The target was the RelE toxin of the RelEB toxin-antitoxin system from Pseudomonadota.

Target sequence: MLTVIETAMFRRYADAVWDDEERMEFVDFIAANPEAGDVIPGAAPLRKVRWAREGMGKRGGVRVIYFATLADGTVSLLIVYPKAKTEDLSPAFLRELRKMFKE

Starting antibody Fv, numbered sequentially along each chain: VH: QVQLQQWGAGLLKPSETLSLTCAVYGGSVSLQAWSWIRQPPGKGLEWIGEIVLGRFINYNPSLKSRVTMSVDTSKNQFSLKVSSVTAADTAVYFCARLAETPPFIVVWGKGTTVTVSS VL: QSVLTQPPSASGTPGQRVSISCSGSSSNSGFNKVWWYQQLPGTAPKLLIFSNNKRPSGVPDRFSGSKSGTSASLAISGLRSEDEADYYCAAADSSSLDKVFGTGTKVTVL

In silico complex, binder last:
Amino acid sequence: MLTVIETAMFRRYADAVWDDEERMEFVDFIAANPEAGDVIPGAAPLRKVRWAREGMGKRGGVRVIYFATLADGTVSLLIVYPKAKTEDLSPAFLRELRKMFKE
Amino acid sequence: QVQLQQWGAGLLKPSETLSLTCAVYGGSVSLQAWSWIRQPPGKGLEWIGEIVLGRFINYNPSLKSRVTMSVDTSKNQFSLKVSSVTAADTAVYFCARLAETPPFIVVWGKGTTVTVSS
Amino acid sequence: QSVLTQPPSASGTPGQRVSISCSGSSSNSGFNKVWWYQQLPGTAPKLLIFSNNKRPSGVPDRFSGSKSGTSASLAISGLRSEDEADYYCAAADSSSLDKVFGTGTKVTVL
Repeated sequence: MLTVIETAMFRRYADAVWDDEERMEFVDFIAANPEAGDVIPGAAPLRKVRWAREGMGKRGGVRVIYFATLADGTVSLLIVYPKAKTEDLSPAFLRELRKMFKE
Repeated sequence: QVQLQQWGAGLLKPSETLSLTCAVYGGSVSLQAWSWIRQPPGKGLEWIGEIVLGRFINYNPSLKSRVTMSVDTSKNQFSLKVSSVTAADTAVYFCARLAETPPFIVVWGKGTTVTVSS
Repeated sequence: QSVLTQPPSASGTPGQRVSISCSGSSSNSGFNKVWWYQQLPGTAPKLLIFSNNKRPSGVPDRFSGSKSGTSASLAISGLRSEDEADYYCAAADSSSLDKVFGTGTKVTVL
């Protein structure tokens, strides 16, 4: 299990898409499965993982953008978006996200 | 202490473009999140949209086709344009700052009254 | 799309407790945290309650908030004449990220 680091930007979006229980379920999953997401072409080492949500009023999955630093034992969560809004994540925006985490 | 100062044209004719500007003091338009909200006379608040990190924009879907938000990083300002205005766009327009945690509006501008003639 | 419904008005005499409801539809059951704003006549709104039940510095403890399921509530205990204002709840839709304000409640102190 890796240590999960939530960035301020991730926290902003997570408050909108999850209650606290759902957020913890995702955090536990990604800590145990740091390579579950696909590496994003043109924005390595960033990964994208899908996560389903339960309940009628919360229908629709989310996408989480993150990276793992296995040598340090960490997973850094950068942003989460509802599925309907993920087309707003342009290649330029993803490169700015990569730059901000500063490996 | 973030402070917001807003301005723009107060009287428009139908079909013109509304243009409002909000200057930010004590914060950064490119590193924080900003919003526009309007309130028609005697009515409630309506969220227009938000811009995050100077580039990530969400619009109210009922207004999306007519609204453009933008930033000017050199002046530390963000702006709203509403095209093809009608009398229904008459309102007080507020610029606002969103908090990082919790991610909702915490600082409001004083408002700019916009009237669209009939 | 998402709507937060409030009663159009509420009233009380000084010292009374007034409660204002904020209700979402079942499709809006995805709002997770609710904010409350107070708007005094002729002014911009100001933050009163954040994250369902938390008060910013400077807000008196006679203002309190709660949330249960799709419903939230603002309570004003010890009602005072300066509490006469419009009150709005607000939330973010968990599917669209759209910010939604409630329909608003005018509180009158009798």

All structures and effects described here were predicted computationally, and none was tested by experiment.

Design 1 introduced heavy E100P, light N32P and light S95N, and the result was no appreciable shift in predicted binding. In CDR-L1, light P32 gave up the asparagine's hydrogen bond to the backbone of target A16 and lay against target A16, W18 and D19. In CDR-L3, light N95 gained a hydrogen bond to target R53, while heavy position 100 in CDR-H3 stayed peripheral. Gains and losses may have cancelled, and the starting antibody remained the working design.

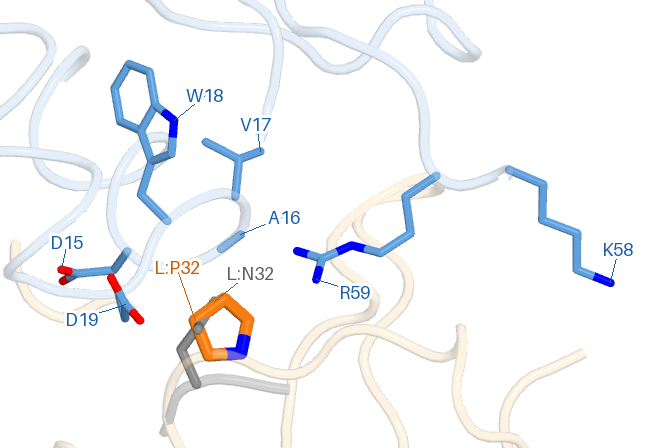
Light N32P near target A16, W18 and D19, with the old side chain gray, the new one orange and target residues blue. Throughout, dashed lines are the polar contacts of just the one model drawn; only those that persist from model to model count as bonds in the text.

The heavy P102K variant, design 2, appeared to have far higher predicted affinity than the working design. The CDR-H3 proline had made no stable target contact, whereas the lysine formed a salt bridge with target D15 and a backbone hydrogen bond to target R12. Heavy E100 also gained a backbone bond to that arginine, and heavy T101 settled against target A8 and R11, although heavy P103 lost contact with target R12. Removing the proline may have mattered as much as adding the charge, by letting the loop backbone fit this helix. The replacement was carried forward.

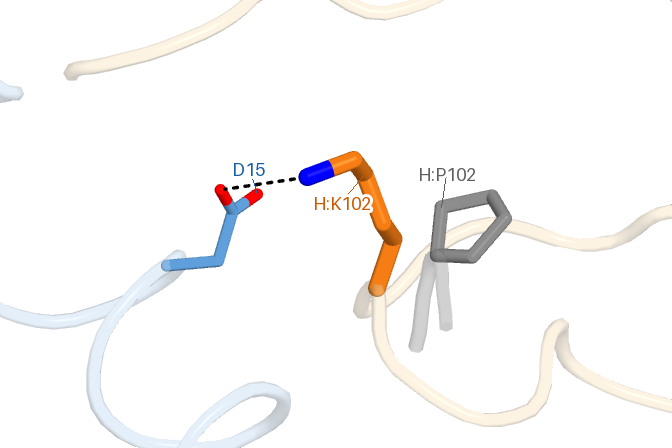
Heavy P102K beside target D15.

Following heavy F56Y, heavy L98P and light S96T, design 3 was predicted to bind less tightly. In CDR-H2, heavy Y56 kept contact with target F93 and exchanged target M9 for a hydrogen bond to target S90. Light T96 added a backbone bond to target K85. Heavy position 98 only grazed target R12 in either form, but heavy A99 and E100 both lost their backbone bonds to it, possibly because the proline distorted CDR-H3. None of the replacements was kept.

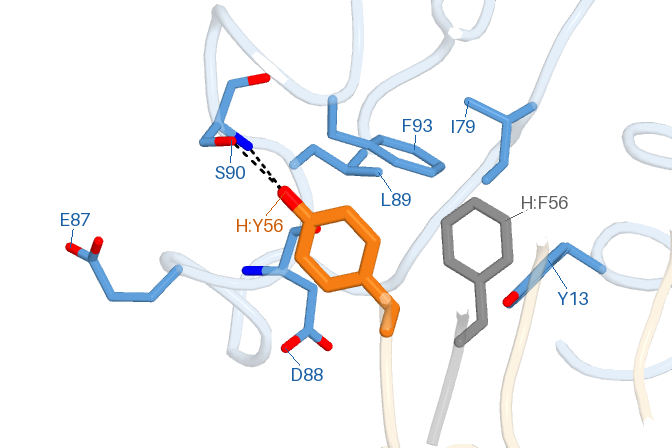
Heavy F56Y near target L89, S90 and F93.

Introducing heavy P103L, light S94H and light S96K in design 4 gave a large decline in predicted binding. Previously, heavy P103 had rested on target D15 and A16, light S94 had met target V17, and light S96 had skirted target P82 and K85. The variant could not be placed reliably on the target, so its contacts offered no explanation. It was set aside.

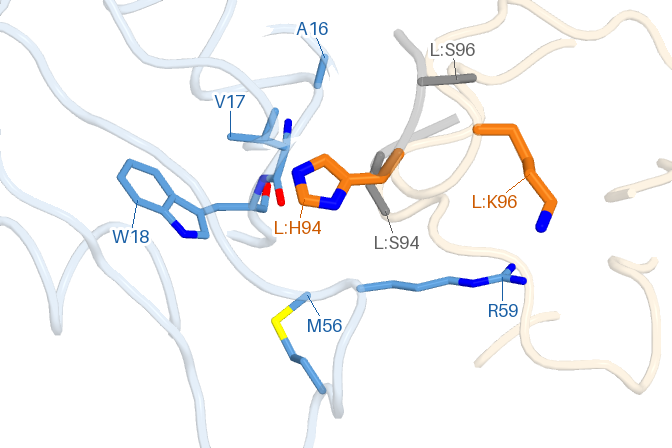
Light S94H and S96K, with the variant laid onto the earlier design's pose, near target V17, M56 and R59.

With heavy F56Y alone, design 5 showed about the same computed affinity as the working design, which was retained. The tyrosine preserved the phenylalanine's contacts with target M9 and F93 and also reached target Y13 and L89. Either aromatic ring seemed to suit this largely hydrophobic patch. The decline in design 3 therefore probably involved heavy L98P, light S96T or both.

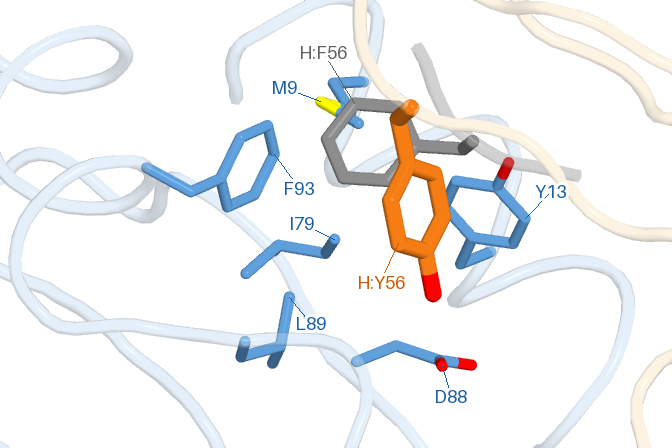
Heavy F56Y among target M9, Y13, L89 and F93.

After light K33R, design 6 was expected to bind more tightly. The CDR-L1 lysine had already formed salt bridges with target D15 and D20. Arginine kept both and added hydrogen bonds to the backbone of target D15 and W18, plausibly because its guanidinium group can donate in several directions at once. Heavy T101 also gained a main-chain bond with target R12. This became the working design.

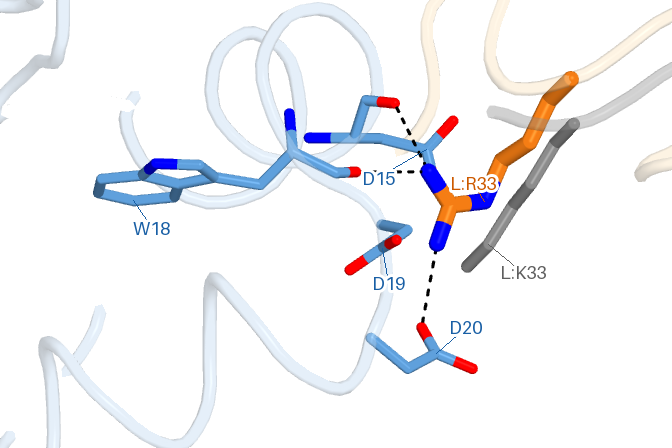
Light K33R with target D15, W18 and D20.

Design 7 introduced heavy A33F, and predicted binding declined. The CDR-H1 alanine had scarcely reached target R12, whereas the phenylalanine pressed against it. Heavy L98 and F56 gained contacts with target R12 and E96, respectively, while light S94 lost target V17. These changes did not clearly explain the result, though the ring may have crowded the arginine that CDR-H3 gripped. The alanine was retained.

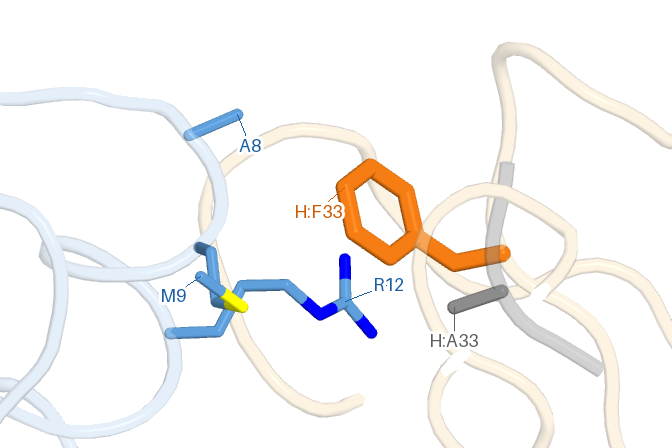
Heavy A33F near target A8, M9 and R12.

The variant with heavy V52E, heavy R55E and light S95N, design 8, had higher modelled affinity than the working design. In CDR-H2, heavy V52 had made only glancing contacts, but the glutamate formed a salt bridge with target R12, hydrogen-bonded to target Y13 and lay against target M9. Heavy position 55 traded a salt bridge with target E96 and contact with target M100 for contacts with target A92 and F93. Light N95, unlike the loosely engaged serine, bonded to target R53 and leaned on target R59. An acid beside target R12 was a plausible contributor, but no replacement was tested alone. All three were carried forward.

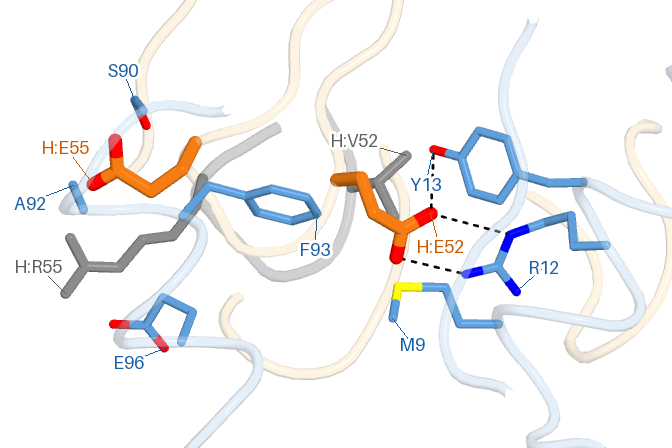
Heavy V52E and R55E, with the old binder laid onto the new pose, near target R12, Y13, F93 and E96.

Following heavy F56Y on this new background, design 9 was predicted to bind about as tightly as the working design. The phenylalanine now sat among target Y13, I79, Y81, K85, L89 and F93. Tyrosine lost target Y81 and K85 but held the rest, and light S96 gained a backbone bond to target K85. The hydroxyl again brought no evident benefit and was not adopted.

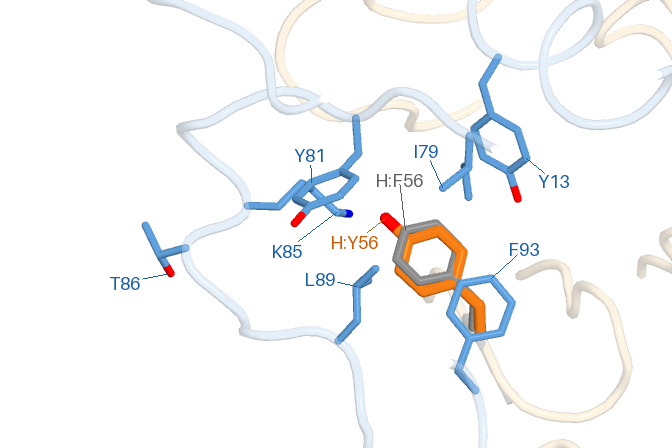
Heavy F56Y among target Y13, I79, Y81, K85, L89 and F93.

Introducing heavy P103A in design 10 left predicted binding essentially unchanged. The alanine covered target D15 and A16 as the proline had, and added a backbone bond to the aspartate. However, heavy A99 and T101 lost their backbone bonds to target R12, and heavy K102 lost its salt bridge, suggesting that this charge pair was dispensable. The proline stayed.

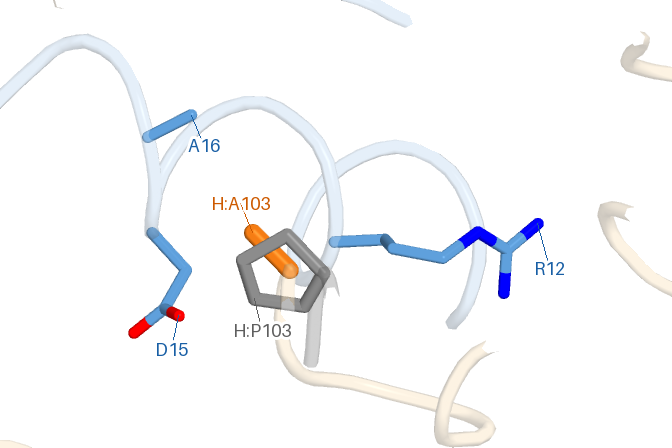
Heavy P103A beside target R12, D15 and A16.

Design 11, carrying heavy E52D, E100D and K102G, seemed to match the working design in computed affinity. Heavy D52 reproduced the glutamate's contacts. Heavy D100 formed a salt bridge with target R12, touched target A8 and moved its backbone bond to target R11. The glycine forfeited the salt bridge with target D15, and heavy T101 lost target A8 and R11. Either the new contacts compensated, or heavy position 102 mainly needed to be free of proline. The working design was unchanged.

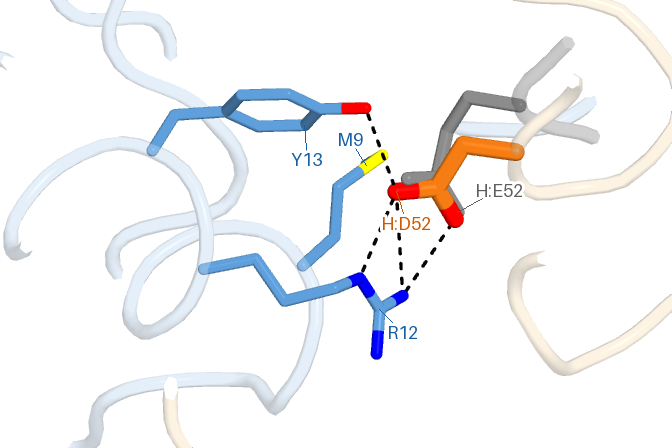
Heavy E52D with target M9, R12 and Y13.

After light N28Q, design 12 was expected to bind about as well as the working design. The CDR-L1 asparagine had only brushed target K58 and R59, and the glutamine brushed just the lysine. The position was probably too peripheral for a longer amide to matter, and the replacement was not kept.

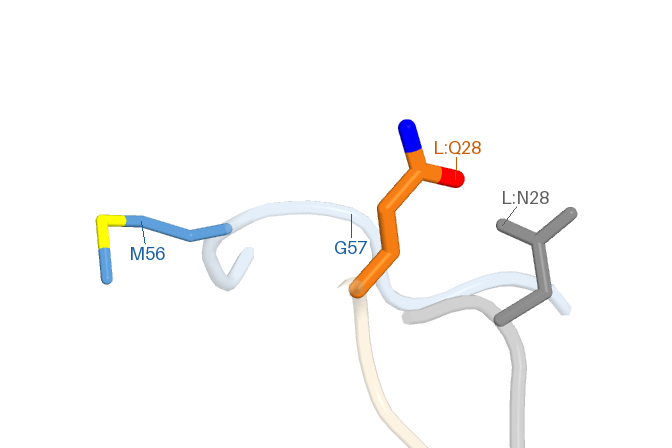
Light N28Q, with the old binder laid onto the new pose, near target M56 and G57.

Design 13 introduced light N95I, with no real shift in predicted binding. Isoleucine gave up the hydrogen bond to target R53 and the contact with target R59, resting instead on target M56. This target loop apparently accommodated either a polar or a nonpolar partner. The asparagine was retained.

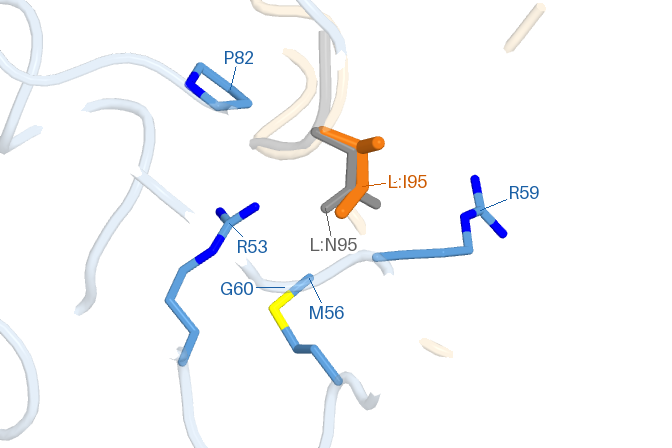
Light N95I near target R53, M56 and R59.

The light S94I variant, design 14, had roughly the modelled affinity of the working design. Its CDR-L3 side chain moved from target V17 to target M56, and light N32 gained contact with target W18. The backbone bond to target R53 survived, which may explain why the larger residue was tolerated. The serine was kept.

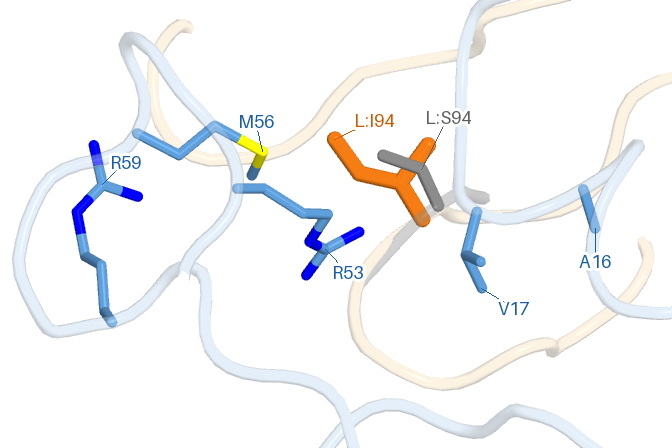
Light S94I near target V17, R53 and M56.

Following light N28F, design 15 was predicted to bind about as tightly as the working design. The ring found no lasting partner in place of the asparagine's faint contacts, consistent with a position outside the interface core. Heavy P103 lost target A16 and light S94 lost target V17, at no evident cost. The replacement was not adopted.

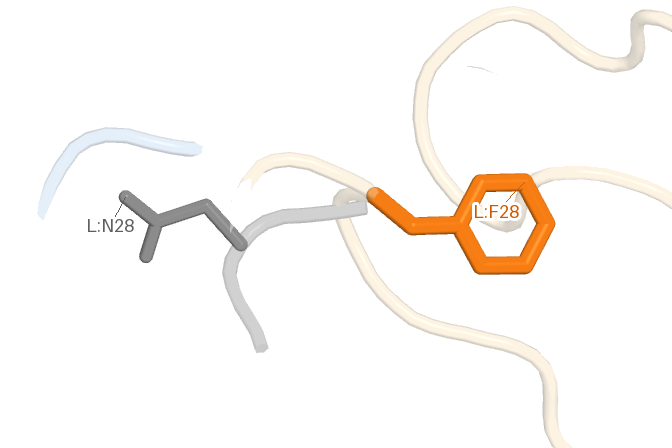
Light N28F, with the old binder laid onto the new pose and no target residue close enough to be drawn.

The best overall was design 8, which carried heavy V52E, R55E and P102K with light K33R and S95N. It was predicted to bind far better than the starting antibody, and its interface was modelled with confidence.

Final sequence: VH: QVQLQQWGAGLLKPSETLSLTCAVYGGSVSLQAWSWIRQPPGKGLEWIGEIELGEFINYNPSLKSRVTMSVDTSKNQFSLKVSSVTAADTAVYFCARLAETKPFIVVWGKGTTVTVSS VL: QSVLTQPPSASGTPGQRVSISCSGSSSNSGFNRVWWYQQLPGTAPKLLIFSNNKRPSGVPDRFSGSKSGTSASLAISGLRSEDEADYYCAAADSNSLDKVFGTGTKVTVL

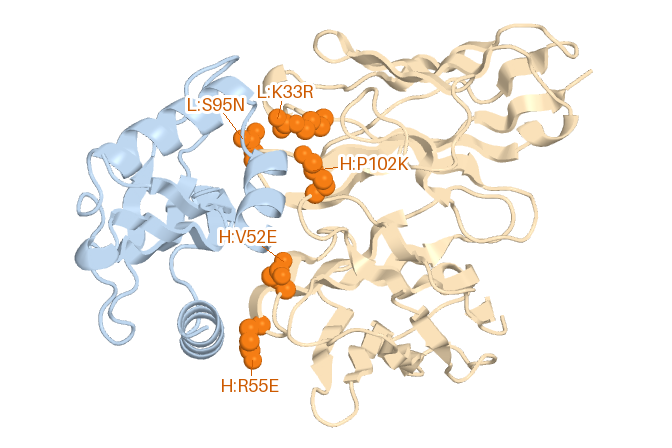
The whole final complex, with the target pale blue, the binder pale orange and side chains that differ from the start as orange spheres.

The predictions favored a binder that engaged the target helix bearing R12 and D15 through both backbone and side chains. Heavy positions 99 to 101 supplied backbone bonds to target R12. Lysine was much preferred to proline at heavy 102, although glycine was tolerated alongside other replacements. At light 33, arginine was preferred to lysine, pairing with target D15 and D20 while also bonding to the target backbone. An acid at heavy 52 suited target R12 and Y13, though it was assessed only in combination.

The modelled nonpolar contacts rested on an aromatic ring at heavy 56, among target Y13, I79, L89 and F93, supported by leucines at heavy 53 and light 97, which were never varied. Light 28, 94 and 95 and heavy 103 accepted the single replacements tried without gain. The predictions argued against a bulky ring at heavy 33, against the combination of heavy P103L with light S94H and S96K, and, less certainly, against proline at heavy 98.